A nanobody against a Bacteroidota SDR oxidoreductase

The binder covers a patch of strand edges, loops and helix ends, where exposed hydrophobic side chains lie among charged ones. The target is an SDR family NAD(P)-dependent oxidoreductase from Bacteroidota, possibly a single domain of it.

Target: MKNVLVTGANKGIGFEVAKQLAELGYFVFLGCRDLKKGLEAVDSLKELDILNVEALKIDVSDLASVREAASVLTSKIEVLDVLINAGSLESR

Starting nanobody: QVQLQESGGGSVQAGGSLKLSCAASGRTSSINFMGWFRQAPGQDREFVATINRFGSTYYADSVKGRFTISRDNAKNTGYLQMNSLKPEDTAVYYCAASRSGGRRSSGAWDYWGQGTQVTVSS

This is the structural model for those sequences.
């Protein structure tokens, strides 16, 4: 199974991209600077029978946040196959 | 390439508890989701619960608050703790595993166990 990170994915275009990639069979890390909003977005996907998603706290404008997210991903997966940076700009 | 074996089924009085186990063997590193389904006589196989490899869970409404799914990745074993059992929970319980998305539809799952009978008497 291929692993995808979509940043800025709790709403808007990023959320729709995350949803569609999960529907295609990718495991999607739903990246959001606010983990609570990320978890809420994951819950709404679970209500749609989309379970191959996981929230990840990441603020792409903050290098320390990016490094912490990379550390979390390294502990969970061997390979990140796709990175989509959809929108810290939309979420700010 | 993955084999699943359930255990822990049996008979219990209403209000009682049972814990089911599902031992996975073979190419277990490919398992992203483990799940439990159940089938009562004359009914379709019904989703019960799922857990992904990161520990995130999802439950059918009929079992929320009563059942807890868990997994031990080191032992390649999934568990279903069933509390406050009702006669309506009587069914054959199947362990399932998926290499991809853990959907509630039974057709989306790659590997299945043989099933274990759970009987809840009033």
């Amino acid at each position: 199974m291929k692993n995808v990170l979509v940043t800025g994915a709790n709403k808007g275009i990023g959320f729709e991209v995350a949803k569609q990639l999960a529907e295609l069979g990718y495991f999607v890390f739903l990246g959001c600077r606010d983990l609570k909003k990320g978890l809420e977005a994951v819950d709404s996907l679970k209500e749609l029978d989309i379970l191959n998603v996981e929230a990840l706290k990441i603020d792409v404008s903050d290098l320390a946040s990016v490094r912490e997210a990379a550390s979390v991903l390294t502990s969970k997966i061997e390979v990140l196959d796709v990175l989509i940076n959809a929108g810290s700009l939309e979420s700010r | 390439q993955v084999q699943l074996q359930e255990s822990g089924g049996g008979s219990v009085q209403a209000g009682g508890s049972l814990k089911l186990s599902c031992a996975a063997s073979g190419r277990t590193s490919s398992i992203n989701f483990m799940g439990w389904f159940r089938q009562a006589p004359g009914q379709d196989r019904e989703f019960v619960a799922t857990i992904n490899r990161f520990g995130s869970t999802y439950y059918a409404d009929s079992v929320k608050g009563r059942f807890t799914i868990s997994r031990d990745n080191a032992k390649n074993t999934g568990y279903l703790q069933m509390n406050s059992l009702k006669p309506e929970d009587t069914a054959v319980y199947y362990c399932a595993a998926s290499r991809s998305g853990g959907r509630r539809s039974s057709g989306a799952w790659d590997y299945w166990g043989q099933g274990t009978q759970v009987t809840v008497s009033s």

Numbering is sequential along each chain, not by an antibody scheme, and changes are always to the binder. All structures and outcomes come from computation, with nothing measured in an assay. Each mutant is made from, and compared with, the current lead, the best design so far.

What do F33I in CDR1 and S100I in CDR3 do? Result: the mutant scores below the starting design. The F33 ring rests on target F27, L51 and N52, while S100 only grazes target M1. With two isoleucines, the model cannot place the binder reliably, and either change could be responsible.

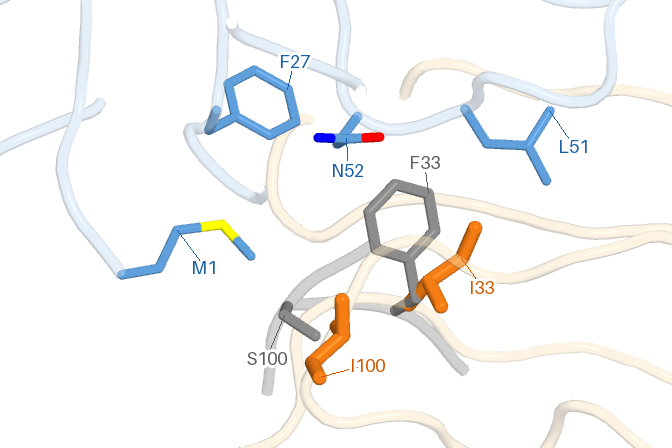
F33I and S100I with target M1, F27, L51 and N52; close-ups show old side chains in gray, new ones in orange and target residues in blue. These views use one predicted model apiece and draw its polar contacts as dashes; the description keeps to bonds found in a majority of the models.

How does the binder take T50L in CDR2 with R103L in CDR3? Result: the predicted effect is negative. T50 lightly touches target L51, and R103 lies against target D49, hydrogen bonding to its backbone. A leucine side chain cannot make that bond, which may help explain why the binding position becomes uncertain.

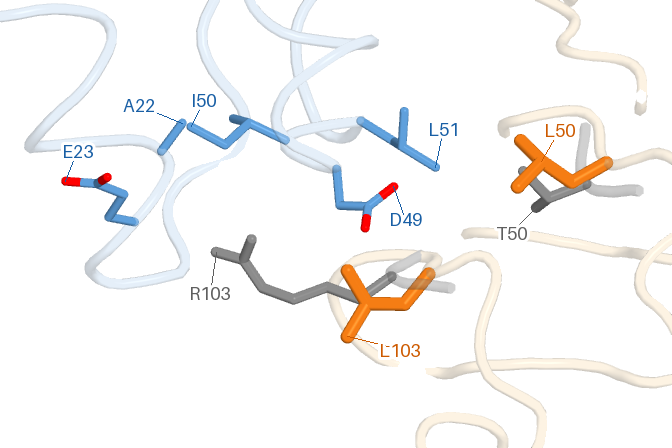
T50L and R103L with target D49, I50 and L51.

What about N52R and F54L, both in CDR2? Result: the pair is computed to be unfavorable. Binder N52 hydrogen bonds to target E54, and F54 sits on target F27, F29 and K76. Arginine might seem a natural partner for glutamate, but no dependable complex emerges, perhaps for lack of room.

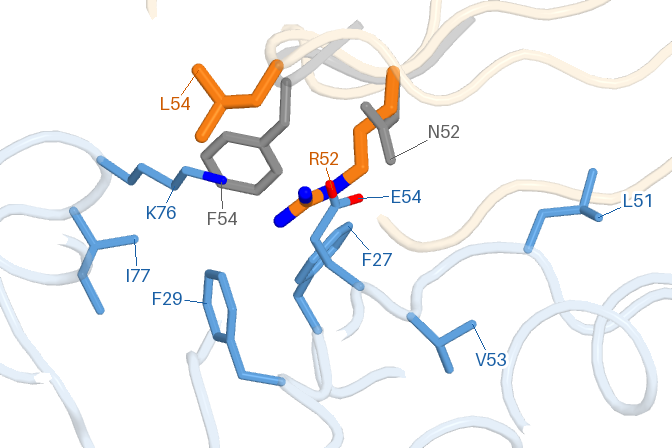
N52R and F54L with target F27, F29, E54 and K76.

Does the interface accommodate F33W with R104K in CDR3? Result: this mutant is expected to reduce affinity. R104 forms a salt bridge with target D49 and hydrogen bonds to the backbone of target E47. Lysine keeps the charge with fewer bonding options, and tryptophan enlarges the ring at 33. Either could explain the unsettled pose.

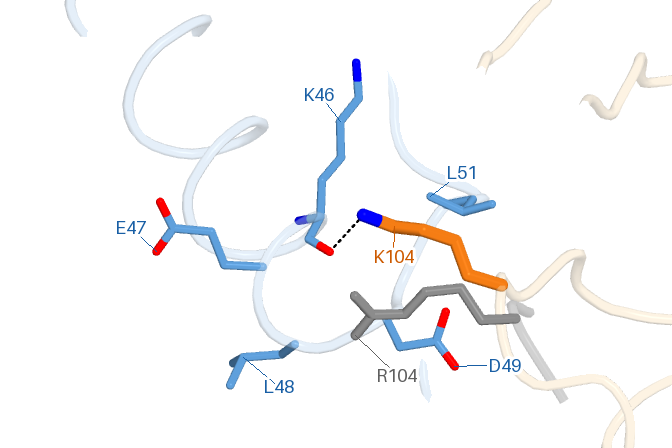
R104K with target K46, E47 and D49.

What follows from Y58T alone, in CDR2? Result: the mutant scores about level with the current lead. Tyrosine packs against target K46 and L51, whereas threonine just brushes them, and binder N52 gains contact with target F27. The large ring appears dispensable, but the change is not kept.

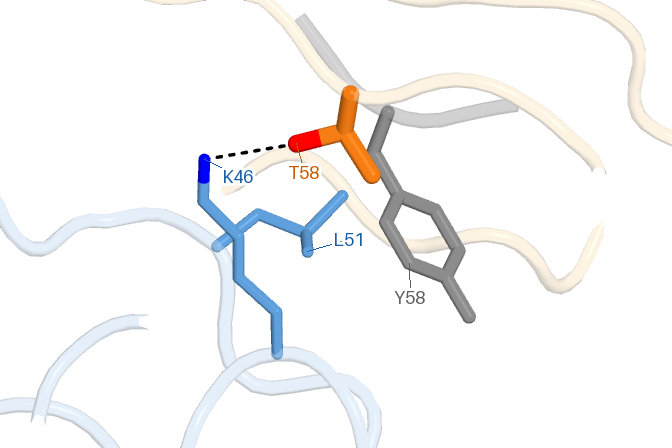
Y58T with target K46 and L51.

How do N32Q in CDR1 and G101V in CDR3 fare? Result: the mutant scores above the starting design and becomes the current lead. Glutamine keeps asparagine's contact with target M1. Glycine only skims target M1 and N52, while valine packs on the latter. That added surface is a plausible benefit, though the changes are not separated.

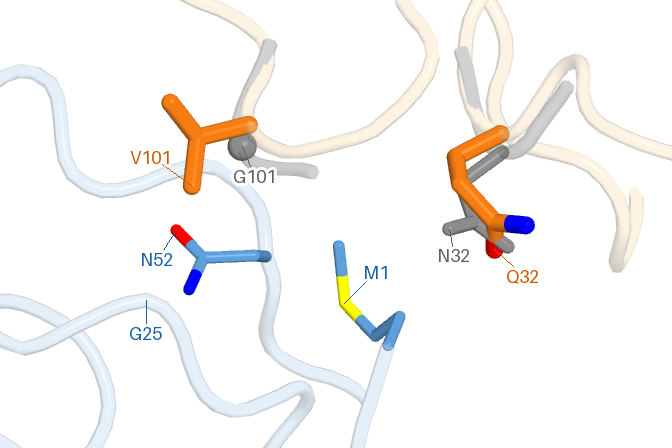
N32Q and G101V with target M1, G25 and N52.

What happens when CDR2 receives N52S, F54Q and Y58T together? Result: the predicted effect is strongly positive, and all three enter the current lead. S52 gives up asparagine's bond to target E54 and rests on target F27. Q54 retains phenylalanine's packing on target F27, F29 and I77, loses target K76, and adds a hydrogen bond to target N3. T58 contacts target K46 and L51, now hydrogen bonding to the lysine.

Nearby, binder S56 gains packing on target F27 and a bond to the backbone of target V53, while binder R104 loses its bond to target E47. Smaller side chains may let the loop settle closer, but no single change can claim the gain.

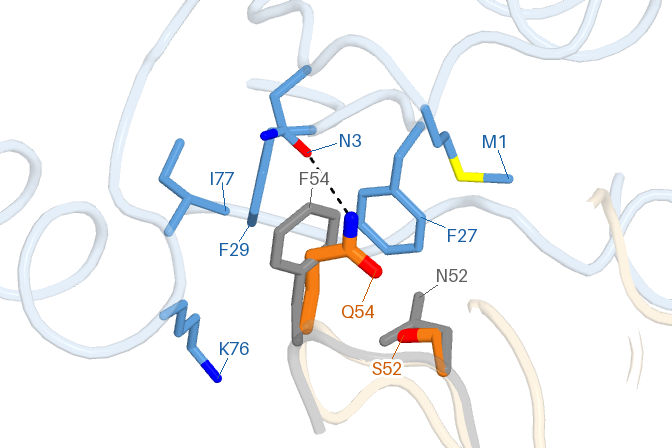
N52S and F54Q with target N3, F27, F29 and I77.

What if the same loop takes S52V, Q54I and S56V? Result: the mutant scores far below the current lead. Packing on target F27, F29 and I77 survives, and V56 touches target E54. However, Q54's hydrogen bond to target N3 disappears, as do those from S56 to target K46 and V53. Hydrophobic contact apparently cannot replace them.

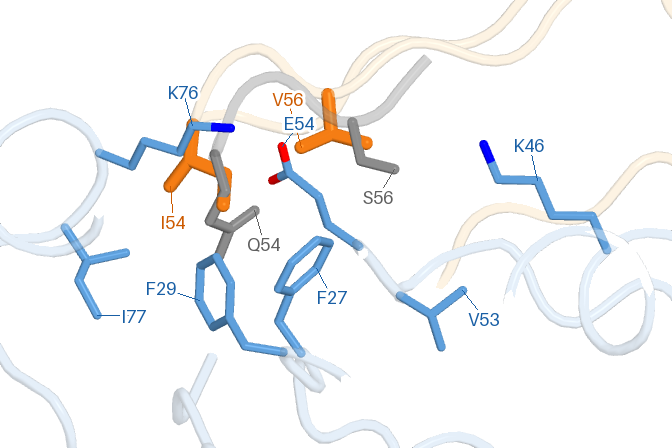
Q54I and S56V with target F27, F29, K46 and V53.

Does T57E in CDR2 matter? Result: the predicted effect is neutral, and T57 stays. Both residues hydrogen bond to target K46 through their own backbone, which probably makes the side chain unimportant. The added negative charge forms no salt bridge.

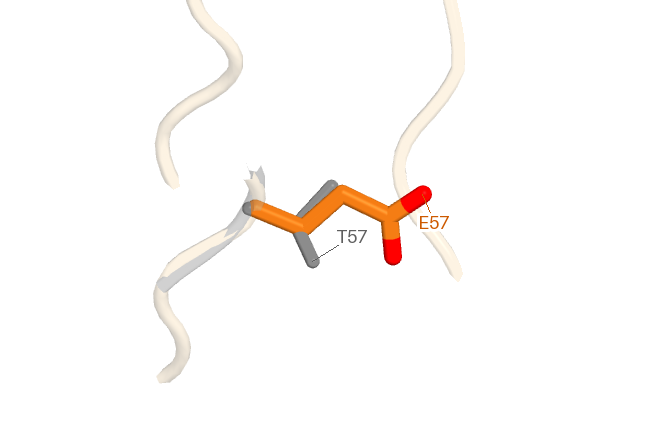
T57E, with no target residue close enough to be drawn.

How does F33L combine with T58I? Result: the pair is computed to be highly unfavorable, and the pose becomes unreliable. In the current lead, F33 lies on target L51 and N52, and T58 hydrogen bonds to target K46. The mutant removes both the flat ring and the hydroxyl, so either loss may count.

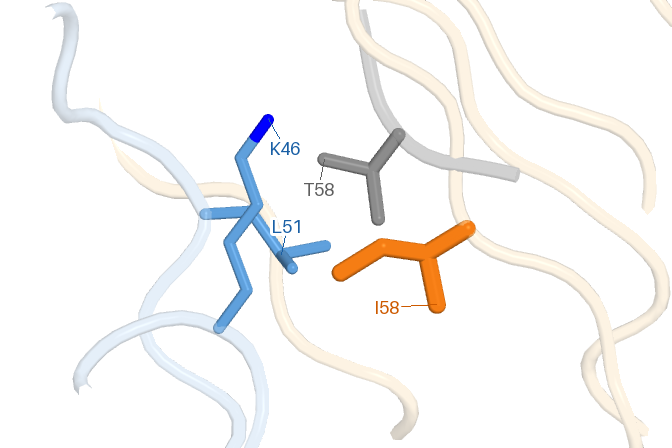
T58I with target K46 and L51.

What comes of restoring two original residues with T58Y and V101G? Result: the mutant scores below the current lead. Y58 packs on target K46 and L51 without threonine's hydrogen bond, and glycine gives up valine's packing on target N52. Binder R104 switches its bond from the backbone of target K46 to E47. The earlier neutral swap at 58 points toward valine's importance, though CDR2 has since changed.

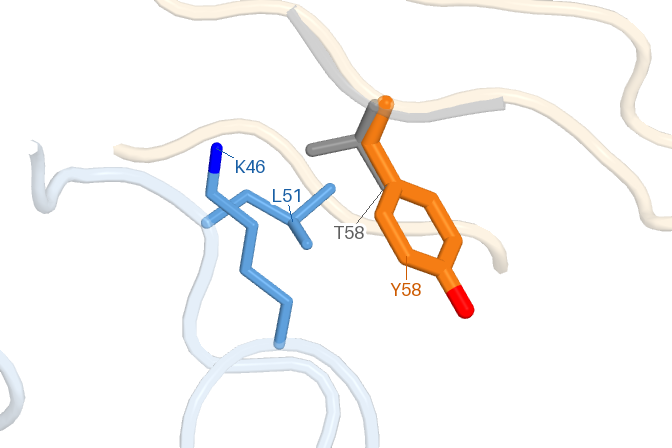
T58Y with target K46 and L51.

What is the effect of G102N in CDR3? Result: this single change is expected to reduce affinity sharply. G102 makes only faint contact with target L51, yet asparagine leaves no trustworthy pose. The loop may need glycine's small size or its unusual backbone angles.

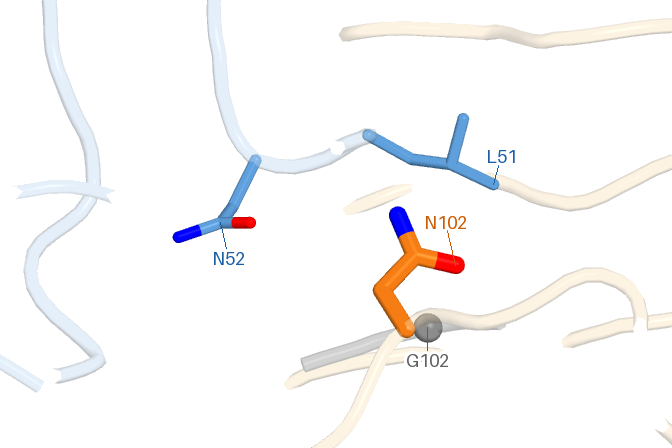
G102N with target L51 and N52.

How about Q54Y, S100A and V101F? Result: the predicted effect is negative. Y54 preserves glutamine's contacts, including the bond to target N3, and adds target K76. A100, like serine, hardly touches the target. F101 leaves valine's partner, target N52, for target E23, L24 and G25. Binder Q32 and F33 gain target F27, but S56 loses that contact and both hydrogen bonds, suggesting that the larger rings shift the binder.

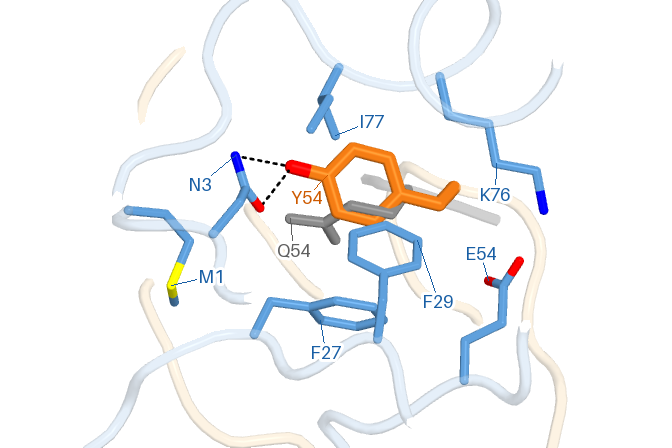
Q54Y with target N3, F27, F29, K76 and I77.

What do S56R in CDR2 and S105D in CDR3 bring? Result: the mutant scores far below the current lead and cannot be docked with confidence. S105 has no lasting target contact, whereas S56 fits against target F27, K46 and V53. Arginine could crowd that space and repel the lysine, although aspartate may also contribute.

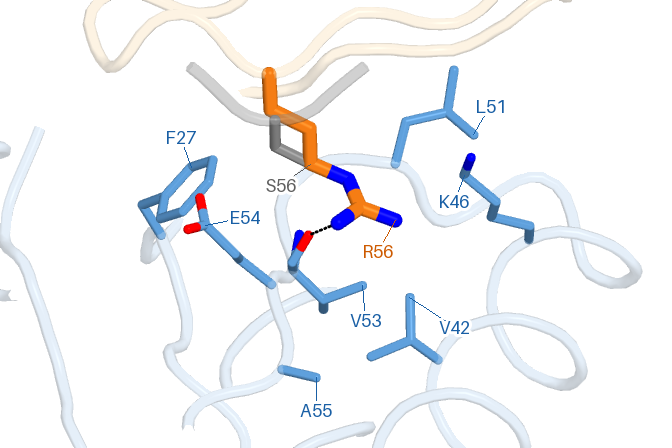
S56R with target F27, K46 and V53.

How does the design respond to F33Y and T50D? Result: the computed effect is very unfavorable, with no clear placement. The changes add a hydroxyl to the ring lying on target L51 and N52, and a charge where T50 grazes that leucine. Burying polar groups beside a hydrophobic residue may be costly.

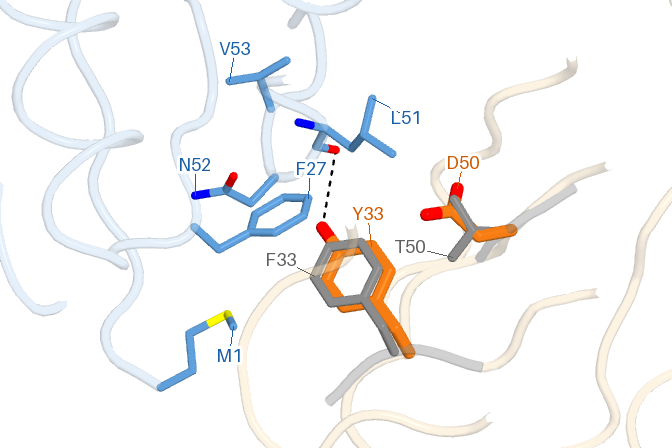
F33Y and T50D with target F27, L51 and N52.

What if CDR3 carries R103I, R104W and S105R? Result: the predicted effect is strongly negative, and the model finds no settled complex. Both original arginines hydrogen bond to target D49, with R104 also supplying the salt bridge. An arginine at 105, previously without steady contact, seems unable to stand in for them.

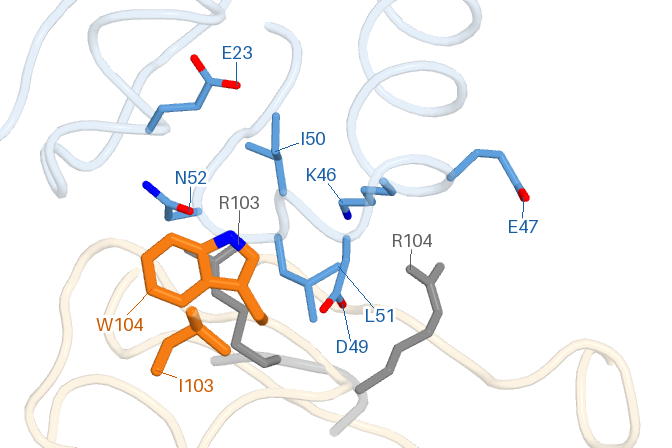
R103I and R104W with target K46, E47 and D49.

What does S98T in CDR3 do? Result: it is expected to enhance affinity and joins the current lead. Neither serine nor threonine touches the target steadily, so their contacts do not explain the gain. The extra methyl group might support the loop's shape.

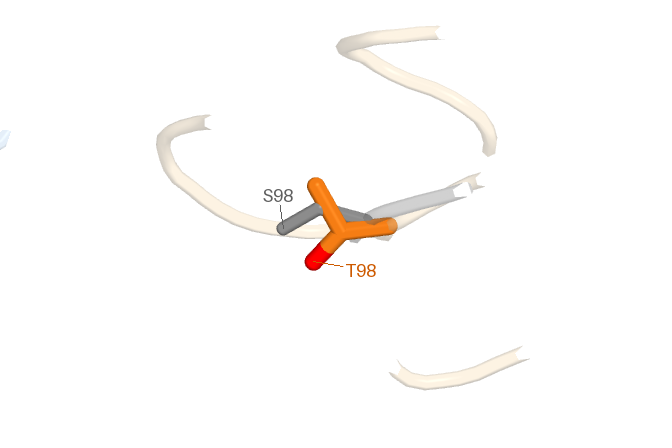
S98T, with no target residue close enough to be drawn.

How does V101Y compare? Result: the mutant scores far below the current lead. Tyrosine keeps valine's contact with target N52 and adds target M1 and G25, while binder F33 loses target M1. The ring may displace its neighbor, showing how broader contact can still mean a poorer fit.

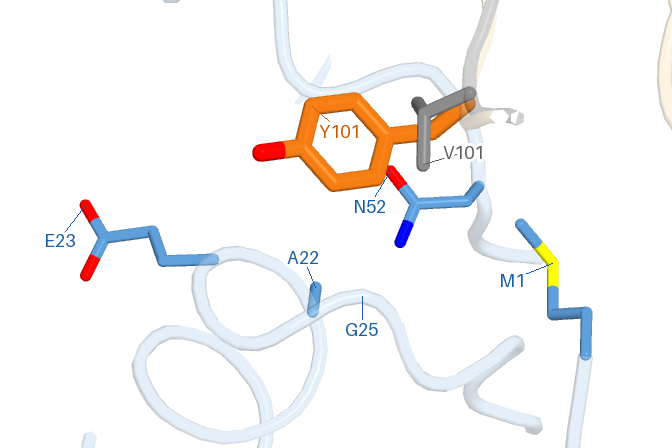
V101Y with target M1, G25 and N52.

The best design overall carries N32Q, N52S, F54Q, Y58T, S98T and G101V. It scores far above the start, with a confidently predicted interface.

Final nanobody: QVQLQESGGGSVQAGGSLKLSCAASGRTSSIQFMGWFRQAPGQDREFVATISRQGSTTYADSVKGRFTISRDNAKNTGYLQMNSLKPEDTAVYYCAATRSVGRRSSGAWDYWGQGTQVTVSS

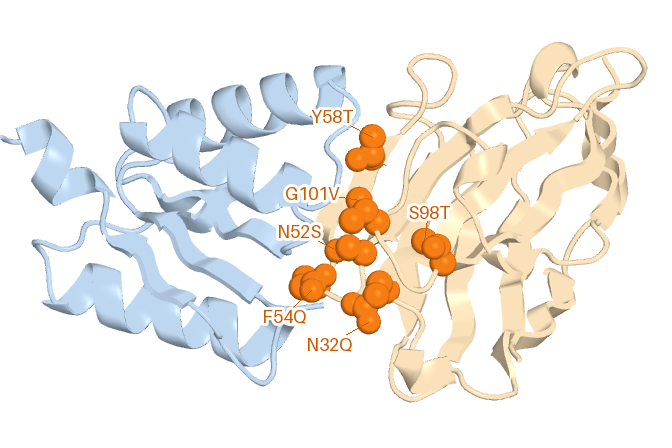
The final complex, with the target pale blue, the binder pale orange and side chains that differ from the start as orange spheres.

The predictions favor a compact, polar CDR2 over the target's hydrophobic F27 and F29. Binder S52 rests on target F27, Q54 combines packing with a bond to target N3, and S56 bonds to target K46 and V53. Binder 57 works through its backbone, and threonine suffices at 58 against target L51. They also favor binder Q32 on target M1, and F33 across target M1, L51 and N52, though neither position is tested alone.

In CDR3, the favored pattern is threonine at 98, a modest valine at 101 against target N52, glycine at 102, and arginines at 103 and 104 around target D49. The clearest things to avoid are tyrosine at 101 and asparagine at 102. Combined changes also argue against making CDR2 more hydrophobic, enlarging S56, or replacing F33 or those arginines.